# Minibinder substitutions against a Eubacteriales GNAT acetyltransferase

The target is a GNAT-family acetyltransferase from Eubacteriales, or possibly one domain of it. Its binding site spans helices, strands and loops, and mixes aromatic and aliphatic side chains with charges of both signs.

Target sequence: MRFADVGEENLSAAGYVHSESWKESHKGFCSAEFVARHTPQAQTEYLRREMAAGKRIYMLLDPHPVGIVSVWGGLIENLYVLPREQNRGYGTALLDYAVRHCEGTPTLWILNINQGAYRLYTRKGFQETGNRRQLNAQLSEIELARYGKNKEETQCGV

Starting binder, 63 residues: MIEQRLRILELKDNTVIVIVIQRYEDPADDRTYVVEGPKSAEPEILARLRAMGFDGPVERDSQ

Co-folded model of the target and the binder:
Amino acid sequence: MRFADVGEENLSAAGYVHSESWKESHKGFCSAEFVARHTPQAQTEYLRREMAAGKRIYMLLDPHPVGIVSVWGGLIENLYVLPREQNRGYGTALLDYAVRHCEGTPTLWILNINQGAYRLYTRKGFQETGNRRQLNAQLSEIELARYGKNKEETQCGV
Amino acid sequence: MIEQRLRILELKDNTVIVIVIQRYEDPADDRTYVVEGPKSAEPEILARLRAMGFDGPVERDSQ
């Protein structure tokens, strides 16, 4: 398997991966009409706007496109694996790659209802920061961070 | 402020959630504003947010 930077030459493949994966992850709580609007073309345009804003998008291939992830500073977003390619270690590979490309402490947000994402990230050393975005009575987003080795500040007086 | 964007979620119960995300150089200054309402009110919600200066890329399709 290999990683590629997403640019115009492979953007439509990234859009397809995003579309299939996003629809699967949201169909349980979003309206069917809203889910259906997340076409490969729509997600291609979304990813183009993300890159224009300065976010970096990476694609995992084995040997075909299987997943994507975005990085902006320390923020990891849009980590998606095609539904039929899940449970083959691709999510772990994408996360490890994204972490290596983060500036500072890697952080991300997950929906409280996404138990699979929670298990993946905590297994990879991410921890809840305590920050949340309450979306409604039942839905929230939870911030996770992967703290690196703390510098031991041997300061006299601190 | 280094980024302001909007996300929209349309739920099964005909509710929309509009989320304004503001990122700053210091994450401690970050702000999130959330407006929930019926799907039919979405254009009004967006117009009011825009009039208050909450504008930017809308992630309706990206999410």

All structures and outcomes described here were computed, and none was measured experimentally. Each variant carried one binder substitution and was compared with the running best, initially the starting design.

## Lys12Pro

Predicted binding was far weaker with Lys12Pro, and no reliable pose emerged. This loop lysine had lain against target Gly28 and Phe29, making a backbone hydrogen bond with the latter. Proline lacks a backbone NH and restricts loop shape, either of which could disturb that fit.

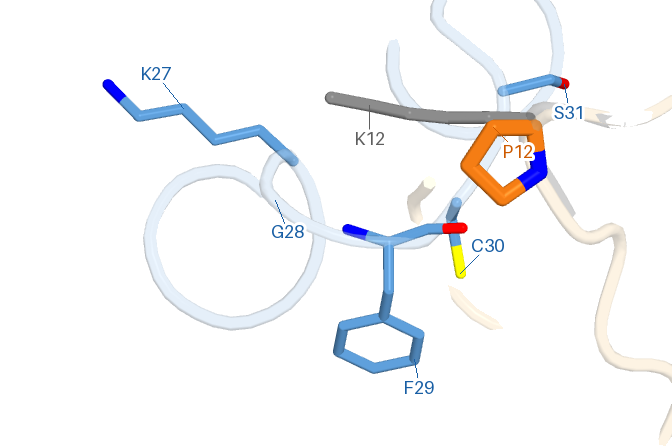
Lys12Pro overlaid on the earlier pose near target Lys27 to Ser31, with the old side chain gray, the new one orange and target residues blue. In every panel, a dashed line is a polar contact in that particular model; the text goes by what most predictions agree on, which may be fewer bonds.

## Arg7His

Arg7His ranked far lower, leaving the binder's placement uncertain. Arg7, on the first strand, had formed a salt bridge with target Glu141, despite the nearby positive charge of target Arg133. Histidine, shorter and mostly neutral, probably could not maintain the bridge.

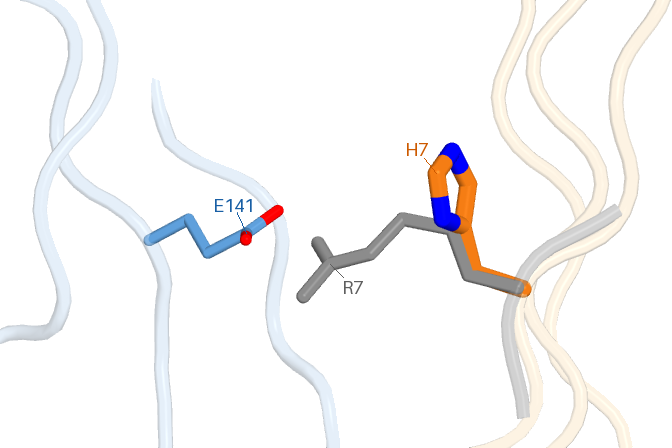
Arg7His overlaid on the earlier pose beside target Glu141.

## Asp61Tyr

The predicted effect of Asp61Tyr was strongly negative, with no dependable pose. Asp61, in the binder's C-terminal tail, had made a backbone hydrogen bond to target Gln43. A bulky ring may not fit there.

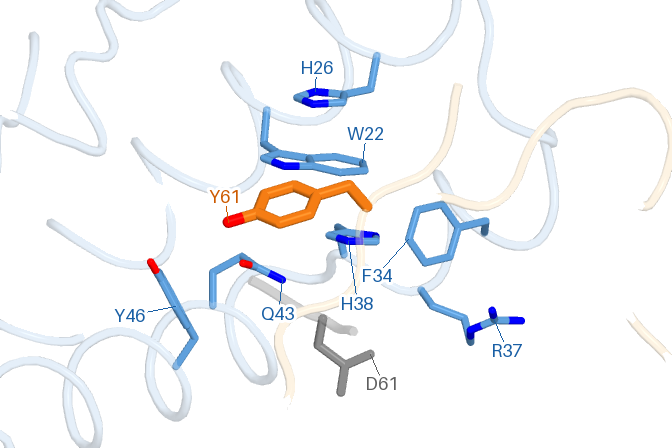
Asp61Tyr overlaid on the earlier pose near target Trp22, His38, Gln43 and Tyr46.

## Arg23Asp

Arg23Asp left predicted binding about the same and was not kept. Arg23, on the second strand, had rested on target Trp72, whereas aspartate made no consistent contact. That interaction appeared dispensable.

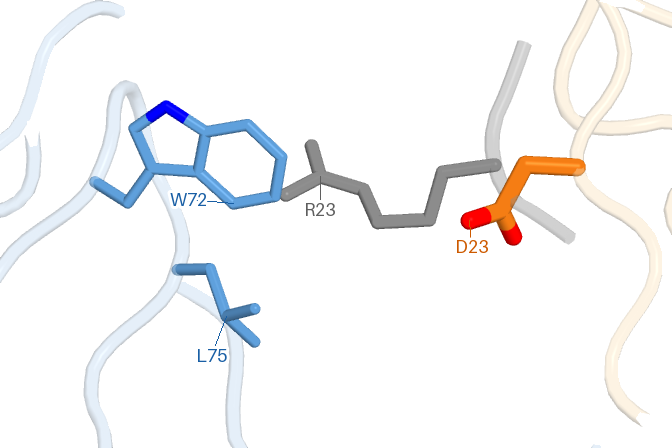
Arg23Asp with target Trp72 and Leu75.

## Ile21Thr

Predicted binding was far stronger with Ile21Thr, which became the running best. Ile21, on the second strand, had packed against target Arg133, which threonine only grazed. Elsewhere, binder Thr32 gained a hydrogen bond to Arg133, binder Arg5 a salt bridge with target Glu50, and binder Arg23 a contact with target Leu75. The smaller, polar side chain may have let Arg133 and the binder settle more favorably together.

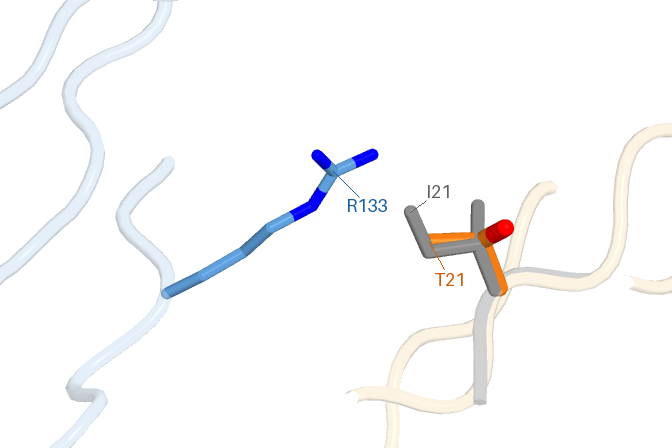
Ile21Thr beside target Arg133.

## Asp61Glu

Asp61Glu was predicted to impair binding greatly. In the running best, Asp61 packed against target Gln43 and Tyr46 and paired with Arg49, while glutamate merely brushed target Trp22. Binder Glu36 gained a hydrogen bond to target Asn136, but binder Thr32 lost its bond to Arg133, and binder Arg60 lost target Phe34 and His38. Keeping the charge was not enough to preserve the arrangement.

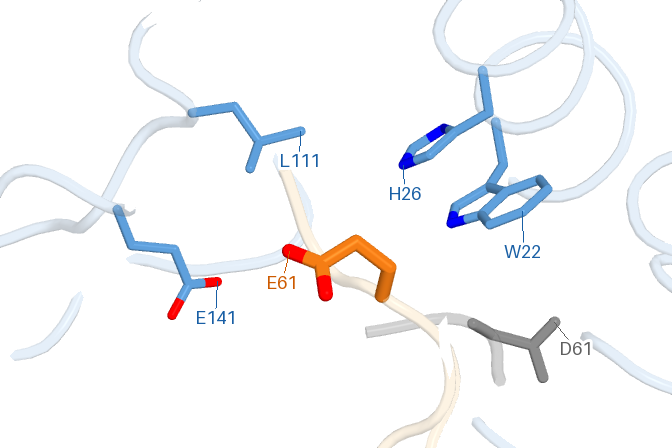
Asp61Glu with the old binder overlaid on the new pose, near target Trp22, His26, Leu111 and Glu141.

## Lys12Asn

Lys12Asn ranked far lower and could not be placed reliably. In the running best, Lys12 hydrogen-bonded to the backbone of target Lys27, besides contacting Gly28 and Phe29. Since asparagine retains the backbone NH that proline lacks, lysine's reach or charge probably mattered too.

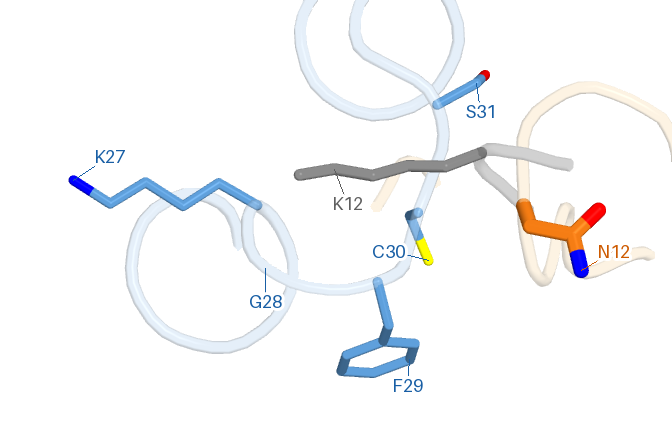
Lys12Asn overlaid on the earlier pose along target Lys27 to Ser31.

## Glu59Asn

The predicted effect of Glu59Asn was roughly neutral, and it was not retained. This tail position traded a salt bridge with target Arg49 for packing on Tyr46. Binder Arg5 gained a bridge to target Glu77 and binder Lys12 a contact with Cys30, while binder Arg23 and Arg60 lost contacts. These changes may have offset one another.

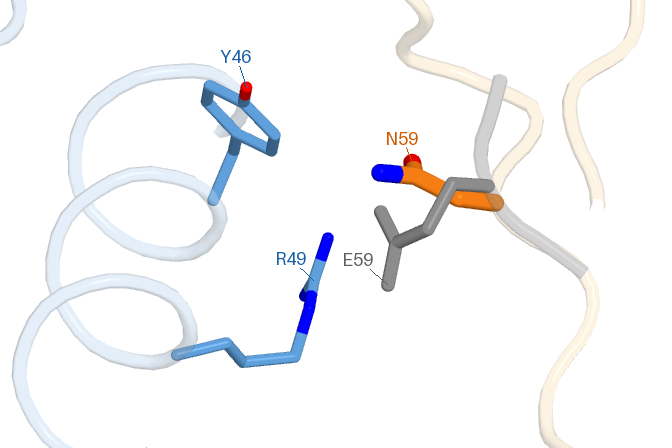
Glu59Asn with target Tyr46 and Arg49.

## Arg7Gln

With Arg7Gln, predicted binding was much weaker and the pose unresolved. Glutamine can donate hydrogen bonds but cannot form a salt bridge with target Glu141. Removing the like-charge pairing with target Arg133 apparently did not compensate.

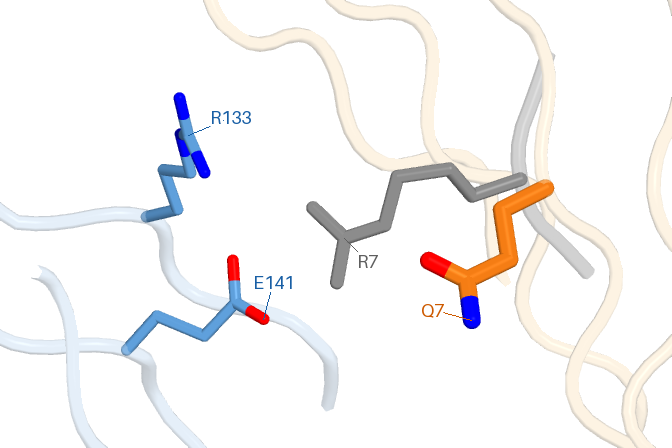
Arg7Gln overlaid on the earlier pose near target Arg133 and Glu141.

## Leu9Thr

Leu9Thr had a large negative predicted effect and yielded no trustworthy pose. Leu9, on the first strand, had only lightly touched target Cys30, Phe34 and Leu135, so the contacts alone did not explain the drop. A small polar residue may suit these nonpolar surroundings poorly.

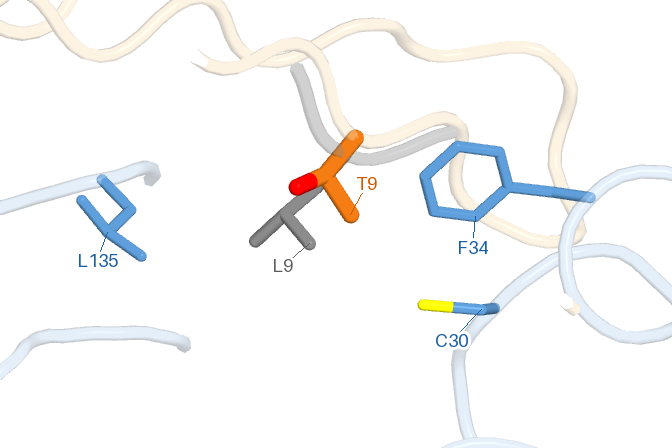
Leu9Thr overlaid on the earlier pose near target Cys30, Phe34 and Leu135.

## Arg5Ser

Arg5Ser was predicted to impair binding severely, with no settled placement. Arg5, on the first strand, had bridged to target Glu50 while lying near Lys55. Serine likely lacked the length and charge to engage that acidic partner.

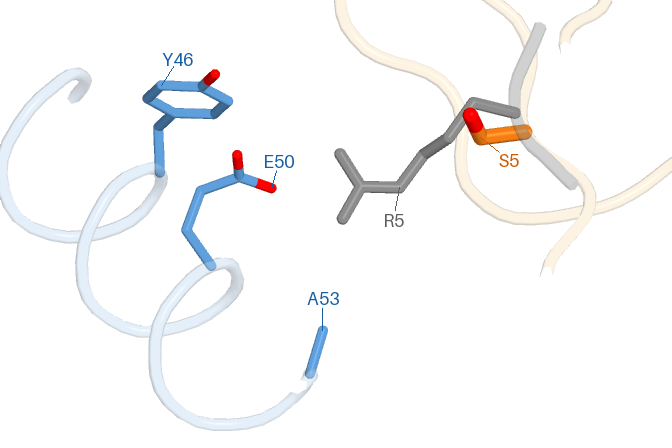
Arg5Ser overlaid on the earlier pose near target Tyr46, Glu50 and Ala53.

## Leu9Arg

Leu9Arg ranked much lower and gave no reliable complex. It put a long, charged side chain where leucine had skirted target Cys30, Phe34 and Leu135. As with threonine, polarity was a plausible cause.

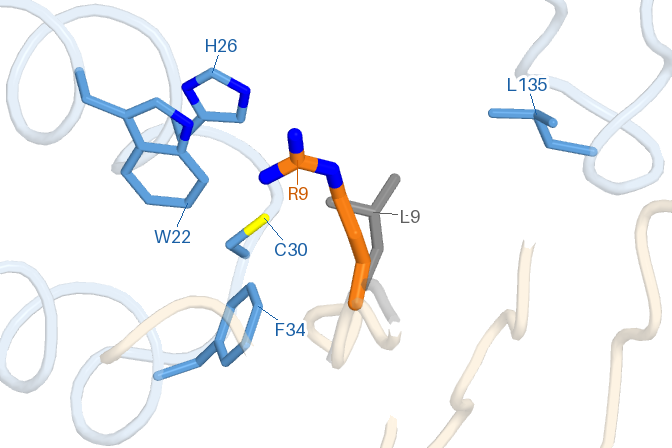
Leu9Arg overlaid on the earlier pose near target Trp22, Cys30, Phe34 and Leu135.

## Arg7Ser

Predicted binding fell sharply with Arg7Ser, and the pose was again uncertain. Serine, like histidine and glutamine, offered no long cationic group for target Glu141, suggesting that arginine's salt bridge anchored this strand.

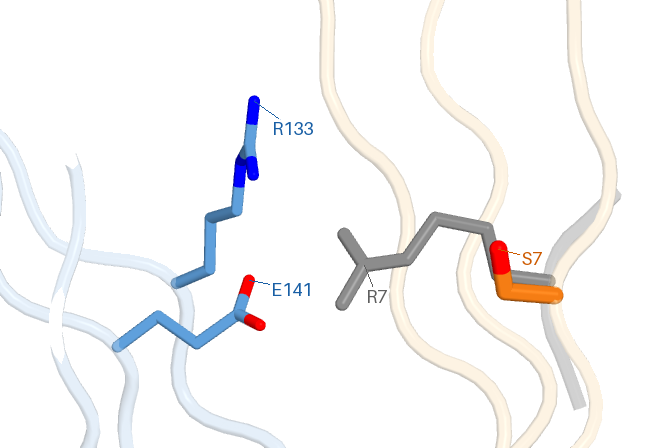
Arg7Ser overlaid on the earlier pose near target Arg133 and Glu141.

## Leu11Val

The predicted effect of Leu11Val was strongly negative, leaving no credible pose. Leu11, on the first strand, had packed against target Phe29 and Leu139. Valine is also hydrophobic, but may be too short to span them.

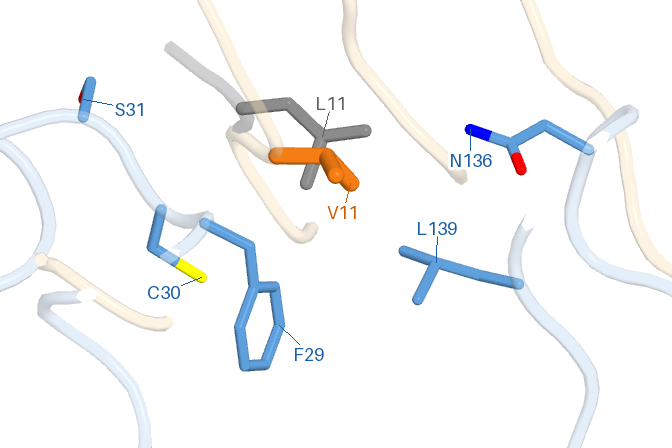
Leu11Val overlaid on the earlier pose near target Phe29, Asn136 and Leu139.

## Gln63Met

Gln63Met ranked about level with the running best and was not adopted. The terminal residue's backbone hydrogen bond moved from target Tyr46 to Tyr80, and methionine packed on target Leu111. Binder Glu59 also picked up Tyr46. The added nonpolar contact brought no clear predicted benefit.

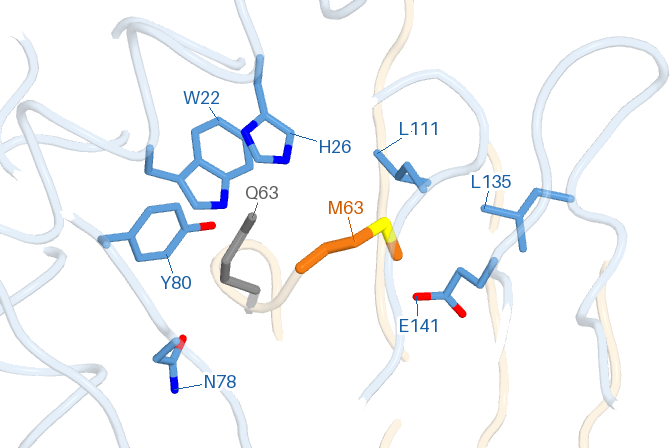
Gln63Met with target Trp22, Tyr80 and Leu111.

## Asp61Gln

Predicted binding was essentially unchanged by Asp61Gln, which was not kept. Glutamine gave up the salt bridge with target Arg49, still packed on Gln43 and Tyr46, and added contact with Ala42 and a backbone hydrogen bond to Gln43. Binder Arg23 lost target Leu75. Glutamine is about as long as glutamate, so length alone could not explain the Asp61Glu result.

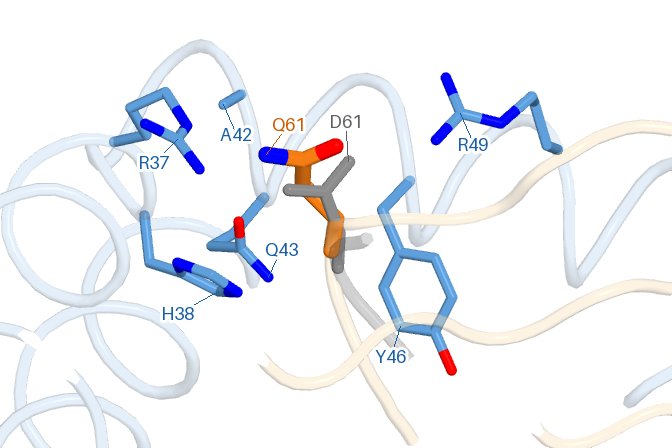
Asp61Gln with target Ala42, Gln43, Tyr46 and Arg49.

## Leu9Val

Leu9Val ranked lower. Valine still grazed target Cys30 and Phe34 but no longer reached Leu135, and binder Asp61 lost its packing on target Gln43. The drop was smaller than with threonine or arginine, suggesting that both hydrophobicity and leucine's size mattered.

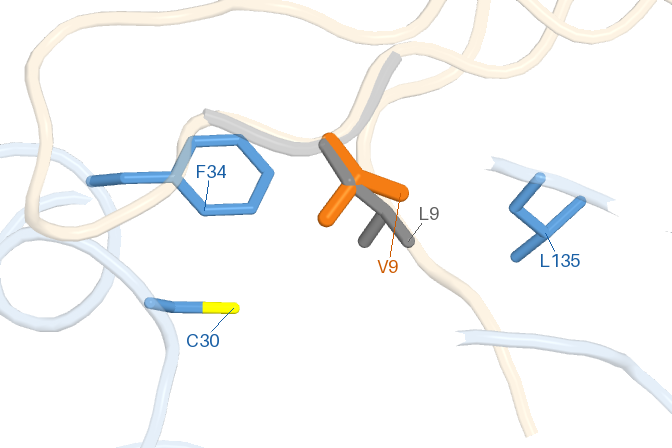
Leu9Val with target Cys30, Phe34 and Leu135.

## Asp61Asn

Asp61Asn was predicted to improve binding and became the running best. Asparagine kept the packing on target Gln43 and Tyr46 without the salt bridge to Arg49. Binder Glu59, which also paired with Arg49, gained packing on Tyr46 as binder Ser62 lost it. Given the other variants here, this spot seemed to prefer a compact, neutral polar residue.

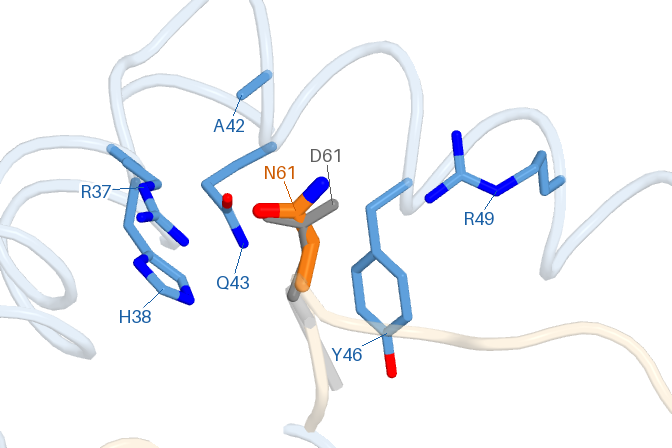
Asp61Asn with target Gln43, Tyr46 and Arg49.

## Final design: Ile21Thr + Asp61Asn

The best design overall carried Ile21Thr + Asp61Asn. Its predicted binding was far stronger than the starting design's, and its interface was modelled with confidence.

Final sequence: MIEQRLRILELKDNTVIVIVTQRYEDPADDRTYVVEGPKSAEPEILARLRAMGFDGPVERNSQ

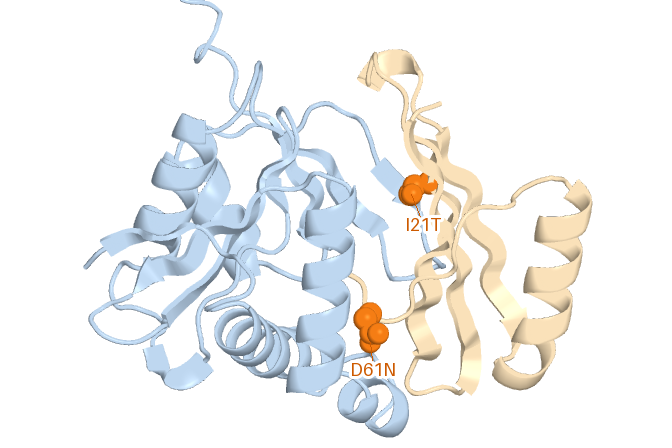
The final complex, with the target pale blue, the binder pale orange and the substituted side chains as orange spheres.

## What the target wants from a binder

The predictions favored an interface built on the binder's first strand and adjoining loop. They called for arginines at positions 5 and 7 to reach target Glu50 and Glu141, leucines at 9 and 11 for the nonpolar surface around target Phe29, Phe34, Leu135 and Leu139, and lysine at 12 against the target's Lys27 to Phe29 stretch. Binder Glu10 contacted target Ser31, Phe34 and Arg37, and binder Ile17, Ile19 and Val34 covered target Leu135, but none of these was varied.

Near target Arg133, the predictions preferred small, polar threonine to isoleucine at binder position 21. Against target Gln43 and Tyr46, they favored asparagine at 61, with glutamine tolerated. Positions 23, 59 and 63 each accepted the one replacement tried.

The changes to avoid, by these predictions, were removing the long positive side chains at 5, 7 or 12, shortening either leucine, making position 9 polar, and placing tyrosine or glutamate at 61.